Designing an antibody Fv against a DUF2442 domain-containing protein

This site, on a DUF2442 domain-containing protein from Algoriphagus, poses a problem of mixed chemistry. Along one strand, lysines and a glutamate lie among hydrophobic residues, and a short helix and a loop add further charges nearby. A binder has to cover the nonpolar patches while compensating any charge it shields from water. All structures and binding effects here are model predictions, and experiments might show something different.

Target sequence: MERVKKIELIREKTIEFEFSDGSKSQIDFDKFLGDSTLTNPLNQSDYFAQVKIYEDGRGIYWPNGLDFCADFLKRSSFDIHISQFQAT

Starting Fv: VH: EVQLVESGGGLVQPGGSLRLSCATSGFIFRYHEMSWVRQPPGKALEWLGFINMPSKGSTTEYSASVKGRFSISRDNSQSILYLQMNTLRAEDSATYYCARGSIGSDELDYWGQGTSVTVSS VL: DIVMTQSPSSLAVSAGEKVTMSCKSSQSVVDEDDGSNDLAWYQQKPGQSPKLLIYWASTRDSGVPDRFTGSGSGTDFTLTINGVQAEDLAVYYCKQYNSGSTFGGGTKLELK

Computed backbone of the complex, before any changes:
């Protein structure tokens, strides 16, 4: 089971992840921005930067309770390539 | 590459003041907590305090040994961390390090090379 | 204030040996909200700045070799080096970060 080991904010809405297997990938969170109560705060860069890793590495979270599990984050790095396949 | 470079150390008399600087580069400074840690010659590391990121109000916390005498500030536009040291004592003689808190876990993942402070009459 | 006690203060080993060092806190370093052990280990080689090895008691930082293993919970913690190499000669510090931060006194590792 993959775990989030370390994160780095490399641009306004882009997080670099290091996973427990040593792999690294980047996710641009612009695609997750929205108007819902949970996602709307991510539009503010200062709020976005308050992201944390769960202690056991199972995912990342923000103060309002929005979270993303490690499996989803790992697949979303592949999903950038898969989404290009699927979403033409 | 992440770099932290301390400066401003030197010889100072007891009761004096000194301001240390920590110039940073290679990361987005405003997204990170920043800490100061010192080490007297031949002795253990001692955490002095930290300053939070601006989005959390740049709040500070200090160890009991320096609270009221030292203050931490940051210039987010220039990416510089500061330590103002007042009412210096001989036991404040040490190498002073700045260190970066990692995103998400806040532990000190990058450190500067240190700057030496000697408090002597 | 949480006091951190490390033992032994120094030890000497041959290359390839397994070493174990202890860190004890005067009170629990478990975060009441998320259950994490707020305990880190740092390595400081002679003449160098400290380097983060482990946080949350057992999570290795980026680039830290697998021979370094952190374990323990609550108040009792252990750093193990499985197969010491010459480059591992250093002073090792534990640090709690549950309430402020406190370093232990360090354990000096030397090569016989």
């Amino acid at each position: 089971m993959e775990r989030v080991k370390k994160i780095e904010l490399i641009r306004e809405k882009t997080i670099e992840f290091e996973f427990s297997d040593g792999s690294k990938s980047q996710i641009d969170f612009d695609k997750f921005l929205g108007d819902s109560t949970l996602t709307n705060p991510l539009n503010q860069s200062d709020y976005f930067a308050q992201v944390k890793i769960y202690e056991d590495g199972r995912g990342i979270y923000w103060p309002n309770g929005l979270d993303f599990c490690a499996d989803f984050l790992k697949r979303s790095s592949f999903d950038i390539h898969i989404s290009q396949f699927q979403a033409t | 590459e992440v770099q932290l470079v301390e400066s401003g150390g030197g010889l100072v008399q007891p009761g004096g003041s000194l301001r240390l600087s920590c110039a940073t580069s290679g990361f987005i400074f405003r997204y990170h907590e920043m800490s100061w840690v010192r080490q007297p010659p031949g002795k253990a590391l001692e955490w002095l305090g930290f300053i939070n990121m601006p989005s959390k109000g740049s709040t500070t916390e200090y160890s009991a040994s320096v609270k009221g005498r030292f203050s931490i500030s940051r210039d987010n536009s220039q990416s510089i961390l500061y330590l103002q040291m007042n009412t210096l004592r001989a036991e404040d003689s040490a190498t002073y390090y700045c260190a970066r808190g990692s995103i998400g876990s806040d532990e000190l993942d990058y450190w500067g090379q240190g700057t030496s402070v000697t408090v002597s009459s | 204030d949480i006091v951190m006690t490390q033992s032994p203060s120094s030890l000497a080993v041959s290359a390839g040996e397994k070493v174990t060092m202890s860190c004890k806190s005067s009170q629990s370093v478990v975060d009441e909200d998320d259950g994490s052990n707020d305990l880190a280990w740092y390595q400081q080689k002679p003449g160098q700045s400290p380097k983060l090895l482990i946080y949350w008691a057992s999570t290795r930082d980026s680039g830290v070799p697998d021979r370094f293993t952190g374990s323990g919970s609550g108040t009792d913690f252990t750093l193990t080096i499985n197969g010491v190499q010459a480059e591992d000669l250093a002073v090792y510090y534990c640090k709690q970060y549950n309430s402020g931060s406190t370093f232990g006194g360090g354990t000096k590792l030397e090569l016989k």

Residues are numbered sequentially along each chain, not by an antibody scheme. At the start, heavy-chain Tyr31 and Ile103 rest against target Leu9, light-chain Trp56 covers the target loop from Ile53 to Glu55, and salt bridges reach target Lys6, Glu8 and Lys52. Each candidate is built on and compared with the parent sequence, the best design up to that point.

(1) With heavy-chain R30Y/G104L and light-chain T59E, predicted affinity decreases sharply. In the parent, Arg30 in CDR-H1 grazes target Asp46, Gly104 in CDR-H3 lies near target Ile7 and Val51 to Ile53, and Thr59 in CDR-L2 brushes target Lys5. The candidate has no reliable pose, so its contacts are unknown. Leucine may be too bulky for the glycine's place, but any of the substitutions could contribute. The parent sequence stays.

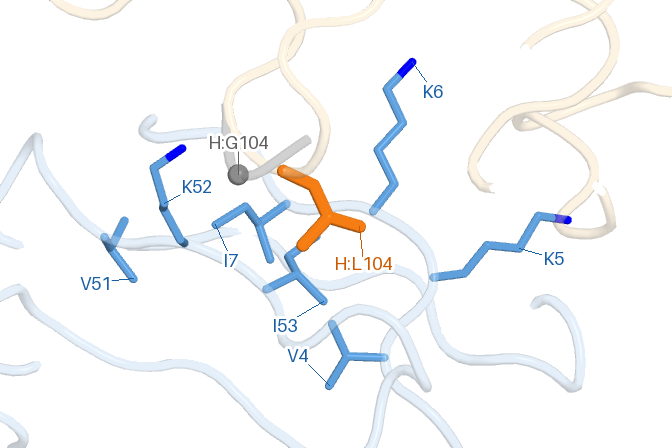
Heavy-chain G104L, laid onto the parent's pose near target Ile7 and Val51 to Ile53, with the old side chain gray, the new one orange and target residues blue. In every panel, a dashed line is a polar contact in that particular model; only those that persist from model to model count as bonds in the text.

(2) Heavy-chain S55G, in CDR-H2, improves predicted binding. Ser55 packs against Asp46 of the target helix, whereas glycine only skims Asp46 and Gln50. Meanwhile, heavy-chain Tyr31 gains contact with target Ser45, and heavy-chain Met53 with target Ala49. Removing the side chain plausibly lets the neighboring residues settle against the helix. This candidate becomes the parent sequence.

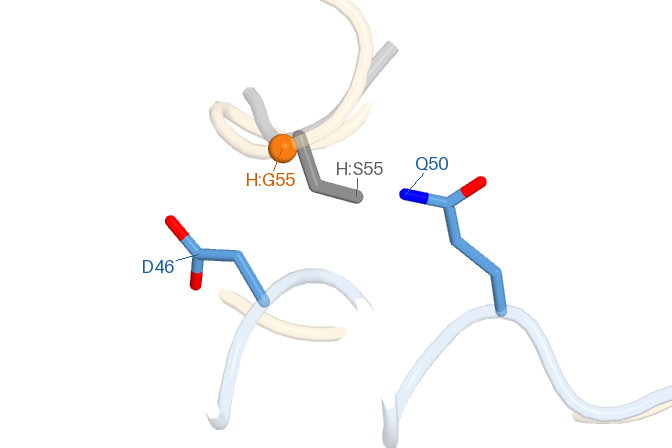
Heavy-chain S55G beside target Asp46 and Gln50.

(3) The combination of heavy-chain G104L and light-chain S36Y is computed to be strongly unfavorable. Gly104 sits close to the target strand and loop, and Ser36 in CDR-L1 leans on target Glu55. Both substitutions add bulk, and no dependable pose emerges. G104L is shared with the first candidate, which raises suspicion without isolating it. Neither substitution is kept.

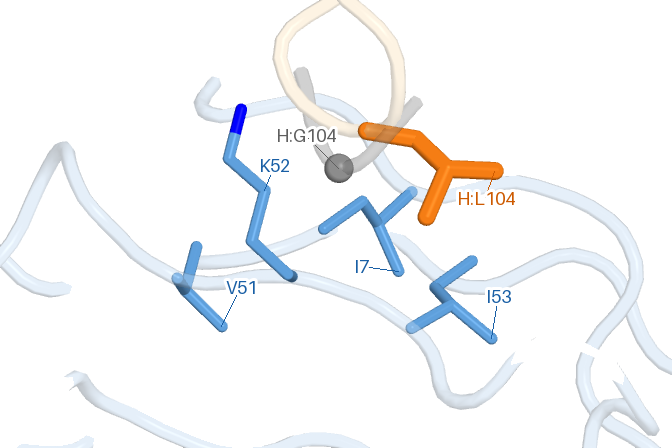
Heavy-chain G104L with target Ile7, Val51, Lys52 and Ile53.

(4) For heavy-chain M53Q/E107P, predicted affinity is higher. Met53 in CDR-H2 packs on target Ala49 and Gln50, while the more polar glutamine touches these and Asp46 only lightly. Position 107 in CDR-H3 has no persistent target contact as either residue. The contacts do not explain the gain, although proline might steady the loop. Both substitutions enter the parent sequence.

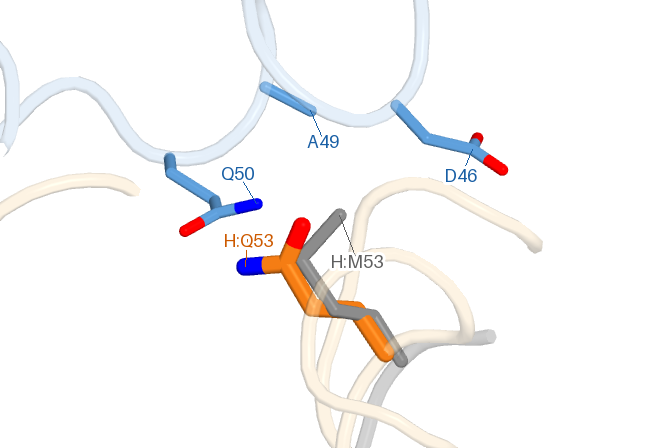
Heavy-chain M53Q near target Asp46, Ala49 and Gln50.

(5) Heavy-chain R30K/S102W greatly reduces predicted binding. In the current parent, Arg30 forms a salt bridge with target Asp46. Lysine keeps the charge but hardly reaches that partner. In CDR-H3, Trp102 packs against target Lys6, which serine only grazes, yet the parent's backbone hydrogen bond between heavy-chain Gly104 and target Ile53 disappears. The added packing seems a poor exchange for these polar links, and the parent sequence is retained.

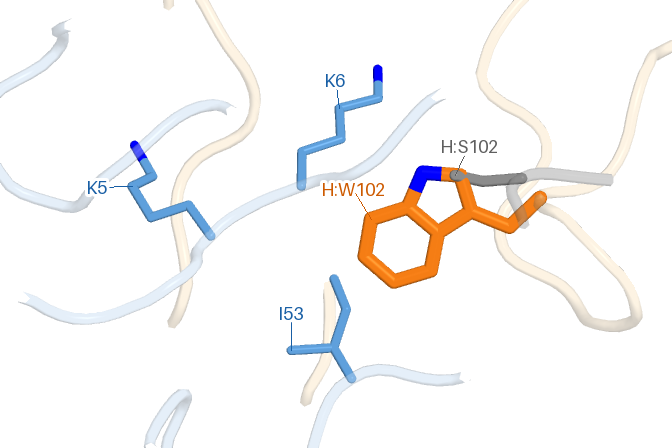
Heavy-chain S102W with target Lys5, Lys6 and Ile53.

(6) Light-chain S36A leaves predicted binding essentially unchanged. Alanine rests against target Glu55 just as serine does, which suggests that the hydroxyl contributes little and that either small side chain serves. The parent sequence keeps its serine.

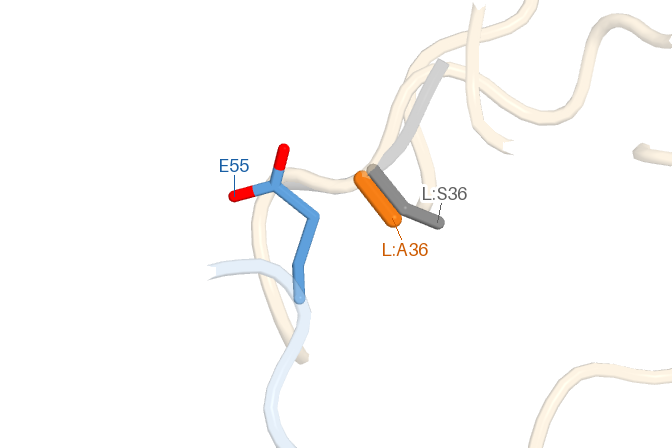
Light-chain S36A next to target Glu55.

(7) When heavy-chain Y31F/I103L is combined with light-chain S62Y, predicted affinity is much lower. Phe31 keeps the tyrosine's packing on target Leu9, Ser45 and Ala49 and adds Glu12, which also gains a salt bridge from heavy-chain Arg30. Leu103 contacts target Ile7 and Leu9, as isoleucine does. In CDR-L2, Tyr62 replaces serine's hydrogen bond to target Glu18 with packing, and light-chain Thr59 loses its contact with target Lys5. Weaker anchoring by that loop is one possible cause, but the effects cannot be separated. The candidate is set aside.

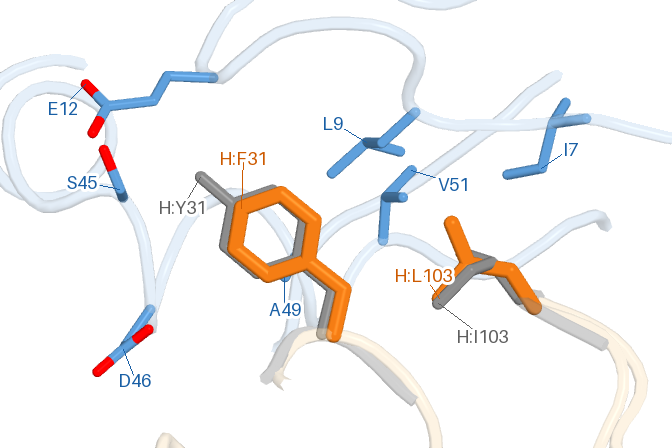
Heavy-chain Y31F/I103L among target Ile7, Leu9, Glu12, Ser45 and Ala49.

(8) Heavy-chain R30K/R100P with light-chain D61S brings a large decrease in predicted affinity. Each original residue makes a salt bridge: Arg30 with target Asp46, Arg100 in CDR-H3 with target Glu8, and Asp61 in CDR-L2 with target Lys6. No trustworthy pose is found for the candidate. Removing the partners of both Glu8 and Lys6 probably leaves the charged strand poorly matched. The parent sequence stands.

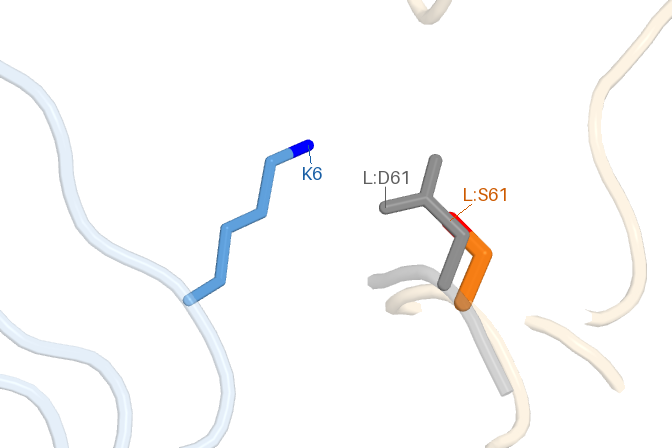
Light-chain D61S, laid onto the parent's pose beside target Lys6.

(9) Heavy-chain G101A together with light-chain D33E/S36A is computed to be favorable. Position 101 in CDR-H3 makes no lasting target contact before or after, though alanine may restrict the loop's motion. In CDR-L1, the longer Glu33 just reaches target Lys52, a complementary charge that Asp33 does not steadily contact. Ala36 stays against target Glu55, and light-chain Trp56 regains packing on target Tyr54. Since S36A alone is neutral, the gain probably involves the other substitutions or the combination. All three are carried forward.

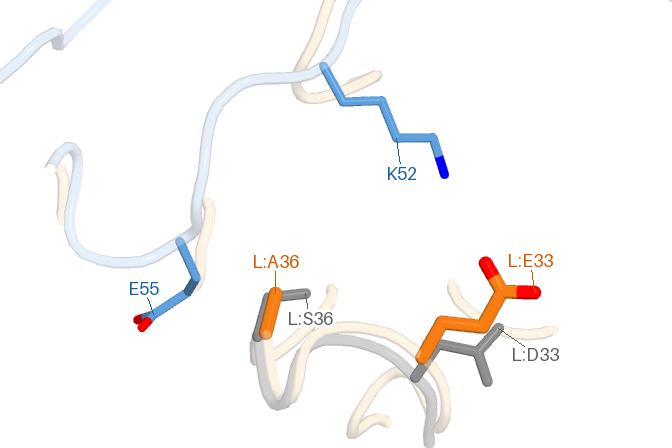
Light-chain D33E/S36A with target Lys52 and Glu55.

(10) With heavy-chain Q53L/G104E and light-chain D61H, predicted binding is severely reduced. In the parent, Gln53 lightly touches the target helix, Gly104 bonds backbone to backbone with target Ile53, and Asp61 pairs with target Lys6. The candidate's placement is too uncertain to interpret. Both leucine and glutamate at 104 accompany this kind of result, which hints at a lack of room, although the lost aspartate could matter as much. The parent sequence does not change.

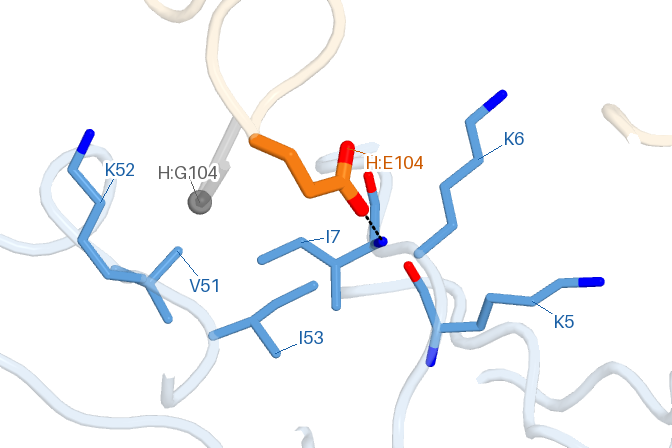
Heavy-chain G104E near target Lys5 to Ile7 and Val51 to Ile53.

(11) For heavy-chain D109R with light-chain W56Y, predicted affinity is far lower. Asp109 in CDR-H3 forms a salt bridge with target Lys6 despite lying near target Glu8, and Trp56 in CDR-L2 covers target Ile53, Tyr54 and Glu55. No credible pose results. Arginine might suit Glu8, but it would be expected to repel Lys6, and tyrosine offers a smaller ring to the target loop. Both substitutions are dropped.

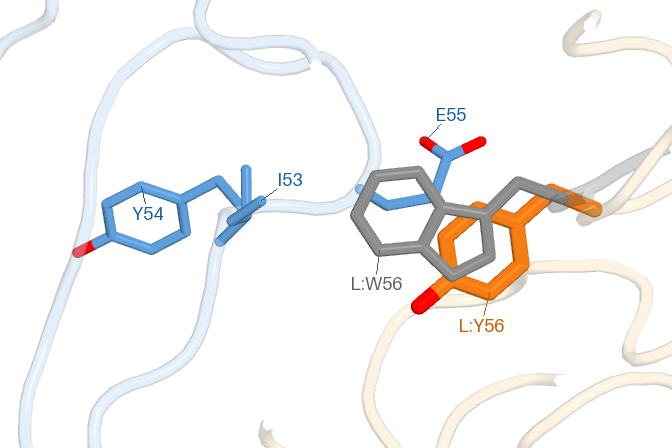
Light-chain W56Y with target Ile53, Tyr54 and Glu55.

(12) Heavy-chain I28M with light-chain W56Y leaves predicted affinity about the same. In CDR-H1, Met28 extends isoleucine's contact with target Arg11 to Leu9 and Glu12. Tyr56 keeps Glu55 and hydrogen bonds to the backbone of target Ile53, but gives up packing on Ile53 and Tyr54. Heavy-chain Tyr31 gains a hydrogen bond to target Glu12 and packing on Glu12 and Asp46, while heavy-chain Ile103 loses target Leu9. Gains and losses may cancel. Tolerance of Tyr56 here points to D109R as the likelier problem in the previous candidate. The parent sequence remains.

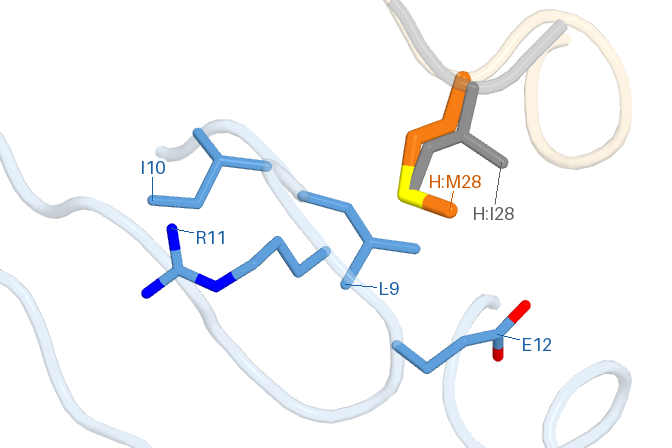
Heavy-chain I28M along target Leu9, Ile10, Arg11 and Glu12.

(13) Heavy-chain G55A decreases predicted affinity steeply. In the current parent, the Gly55 backbone hydrogen bonds to target Gln50. Alanine loses this bond and packs on target Asp46, while heavy-chain Tyr31 loses target Ser45. This resembles the arrangement with the original serine, so even a methyl group appears to prevent the closer fit to the helix. Glycine is retained.

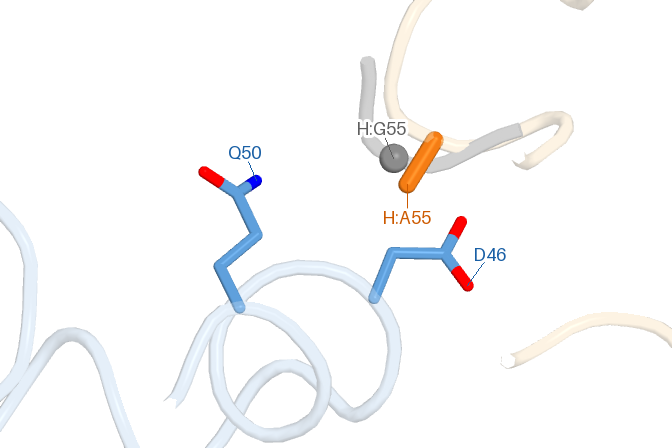
Heavy-chain G55A beside target Asp46 and Gln50.

(14) Pairing heavy-chain Y31H with light-chain A36K is computed to be highly unfavorable. His31 keeps target Leu9 and Ala49 and hydrogen bonds to Ser45, where tyrosine packs. Lys36 keeps target Glu55 and adds a hydrogen bond to the Ile53 backbone. However, heavy-chain Lys56 now lies close to target Lys52. That repulsion, or the cost of drawing polar groups out of water, may outweigh the new bonds. The parent sequence is kept.

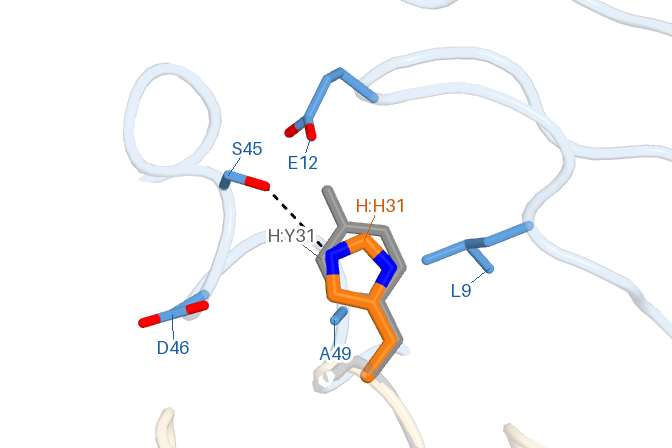
Heavy-chain Y31H among target Leu9, Glu12, Ser45, Asp46 and Ala49.

(15) With heavy-chain R30Y/G55P, predicted binding is reduced. Tyr30 only grazes target Asp46, giving up the salt bridge. Pro55 packs on Asp46, like serine and alanine, and lacks glycine's bond to target Gln50. Heavy-chain Tyr31, Lys56 and Ile103 lose packing on target Ser45, Gln50 and Leu9, respectively, although heavy-chain Asp109 gains some on target Lys6. The fit around the helix seems to loosen, and either substitution could contribute. Neither is adopted.

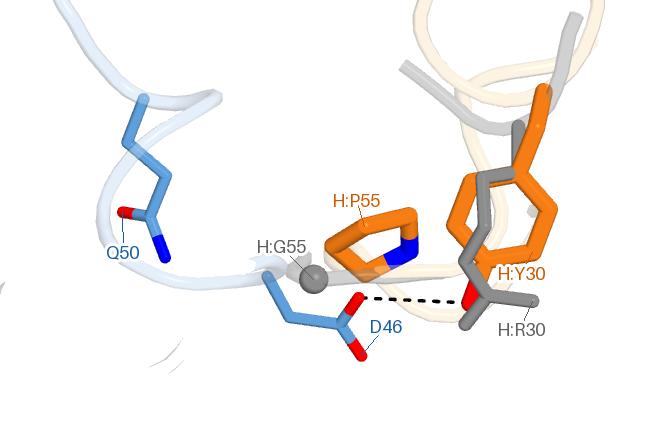
Heavy-chain R30Y/G55P with target Asp46 and Gln50.

The best design overall is candidate 9, which carries heavy-chain M53Q/S55G/G101A/E107P and light-chain D33E/S36A. Its predicted affinity is much higher than that of the starting Fv, and its interface is modelled with confidence.

Final Fv: VH: EVQLVESGGGLVQPGGSLRLSCATSGFIFRYHEMSWVRQPPGKALEWLGFINQPGKGSTTEYSASVKGRFSISRDNSQSILYLQMNTLRAEDSATYYCARASIGSDPLDYWGQGTSVTVSS VL: DIVMTQSPSSLAVSAGEKVTMSCKSSQSVVDEEDGANDLAWYQQKPGQSPKLLIYWASTRDSGVPDRFTGSGSGTDFTLTINGVQAEDLAVYYCKQYNSGSTFGGGTKLELK

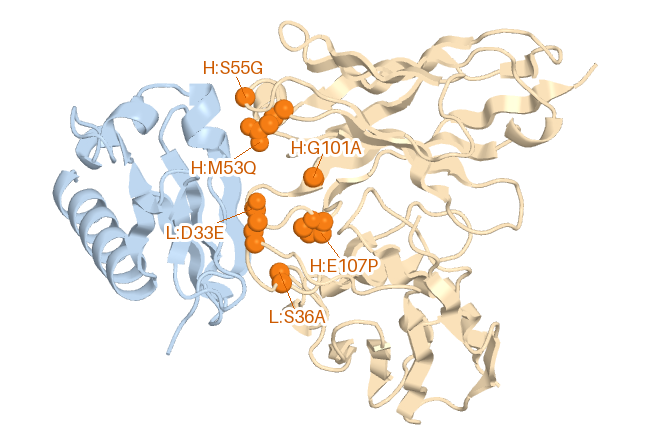
The whole final complex, with the target pale blue, the binder pale orange and side chains that differ from the start as orange spheres.

Against the target strand, the predictions favor complementary charges: heavy-chain Asp109 and light-chain Asp61 for Lys6, and heavy-chain Arg100 for Glu8. Heavy-chain Tyr31 and Ile103 supply aromatic and aliphatic cover around target Leu9, and light-chain Ser62 offers a small hydrogen-bond donor to target Glu18. At the helix, they favor arginine at heavy-chain 30 for target Asp46 and, most clearly, glycine at heavy-chain 55 beside target Gln50. The target loop appears to suit glycine at heavy-chain 104, an aromatic ring at light-chain 56 and a small residue at light-chain 36. Most of these preferences are inferred from combined substitutions and remain tentative. The predictions argue against adding side chains where the binder's backbone meets the target, removing the acidic partners of Lys6, or giving up an existing polar bond for extra packing.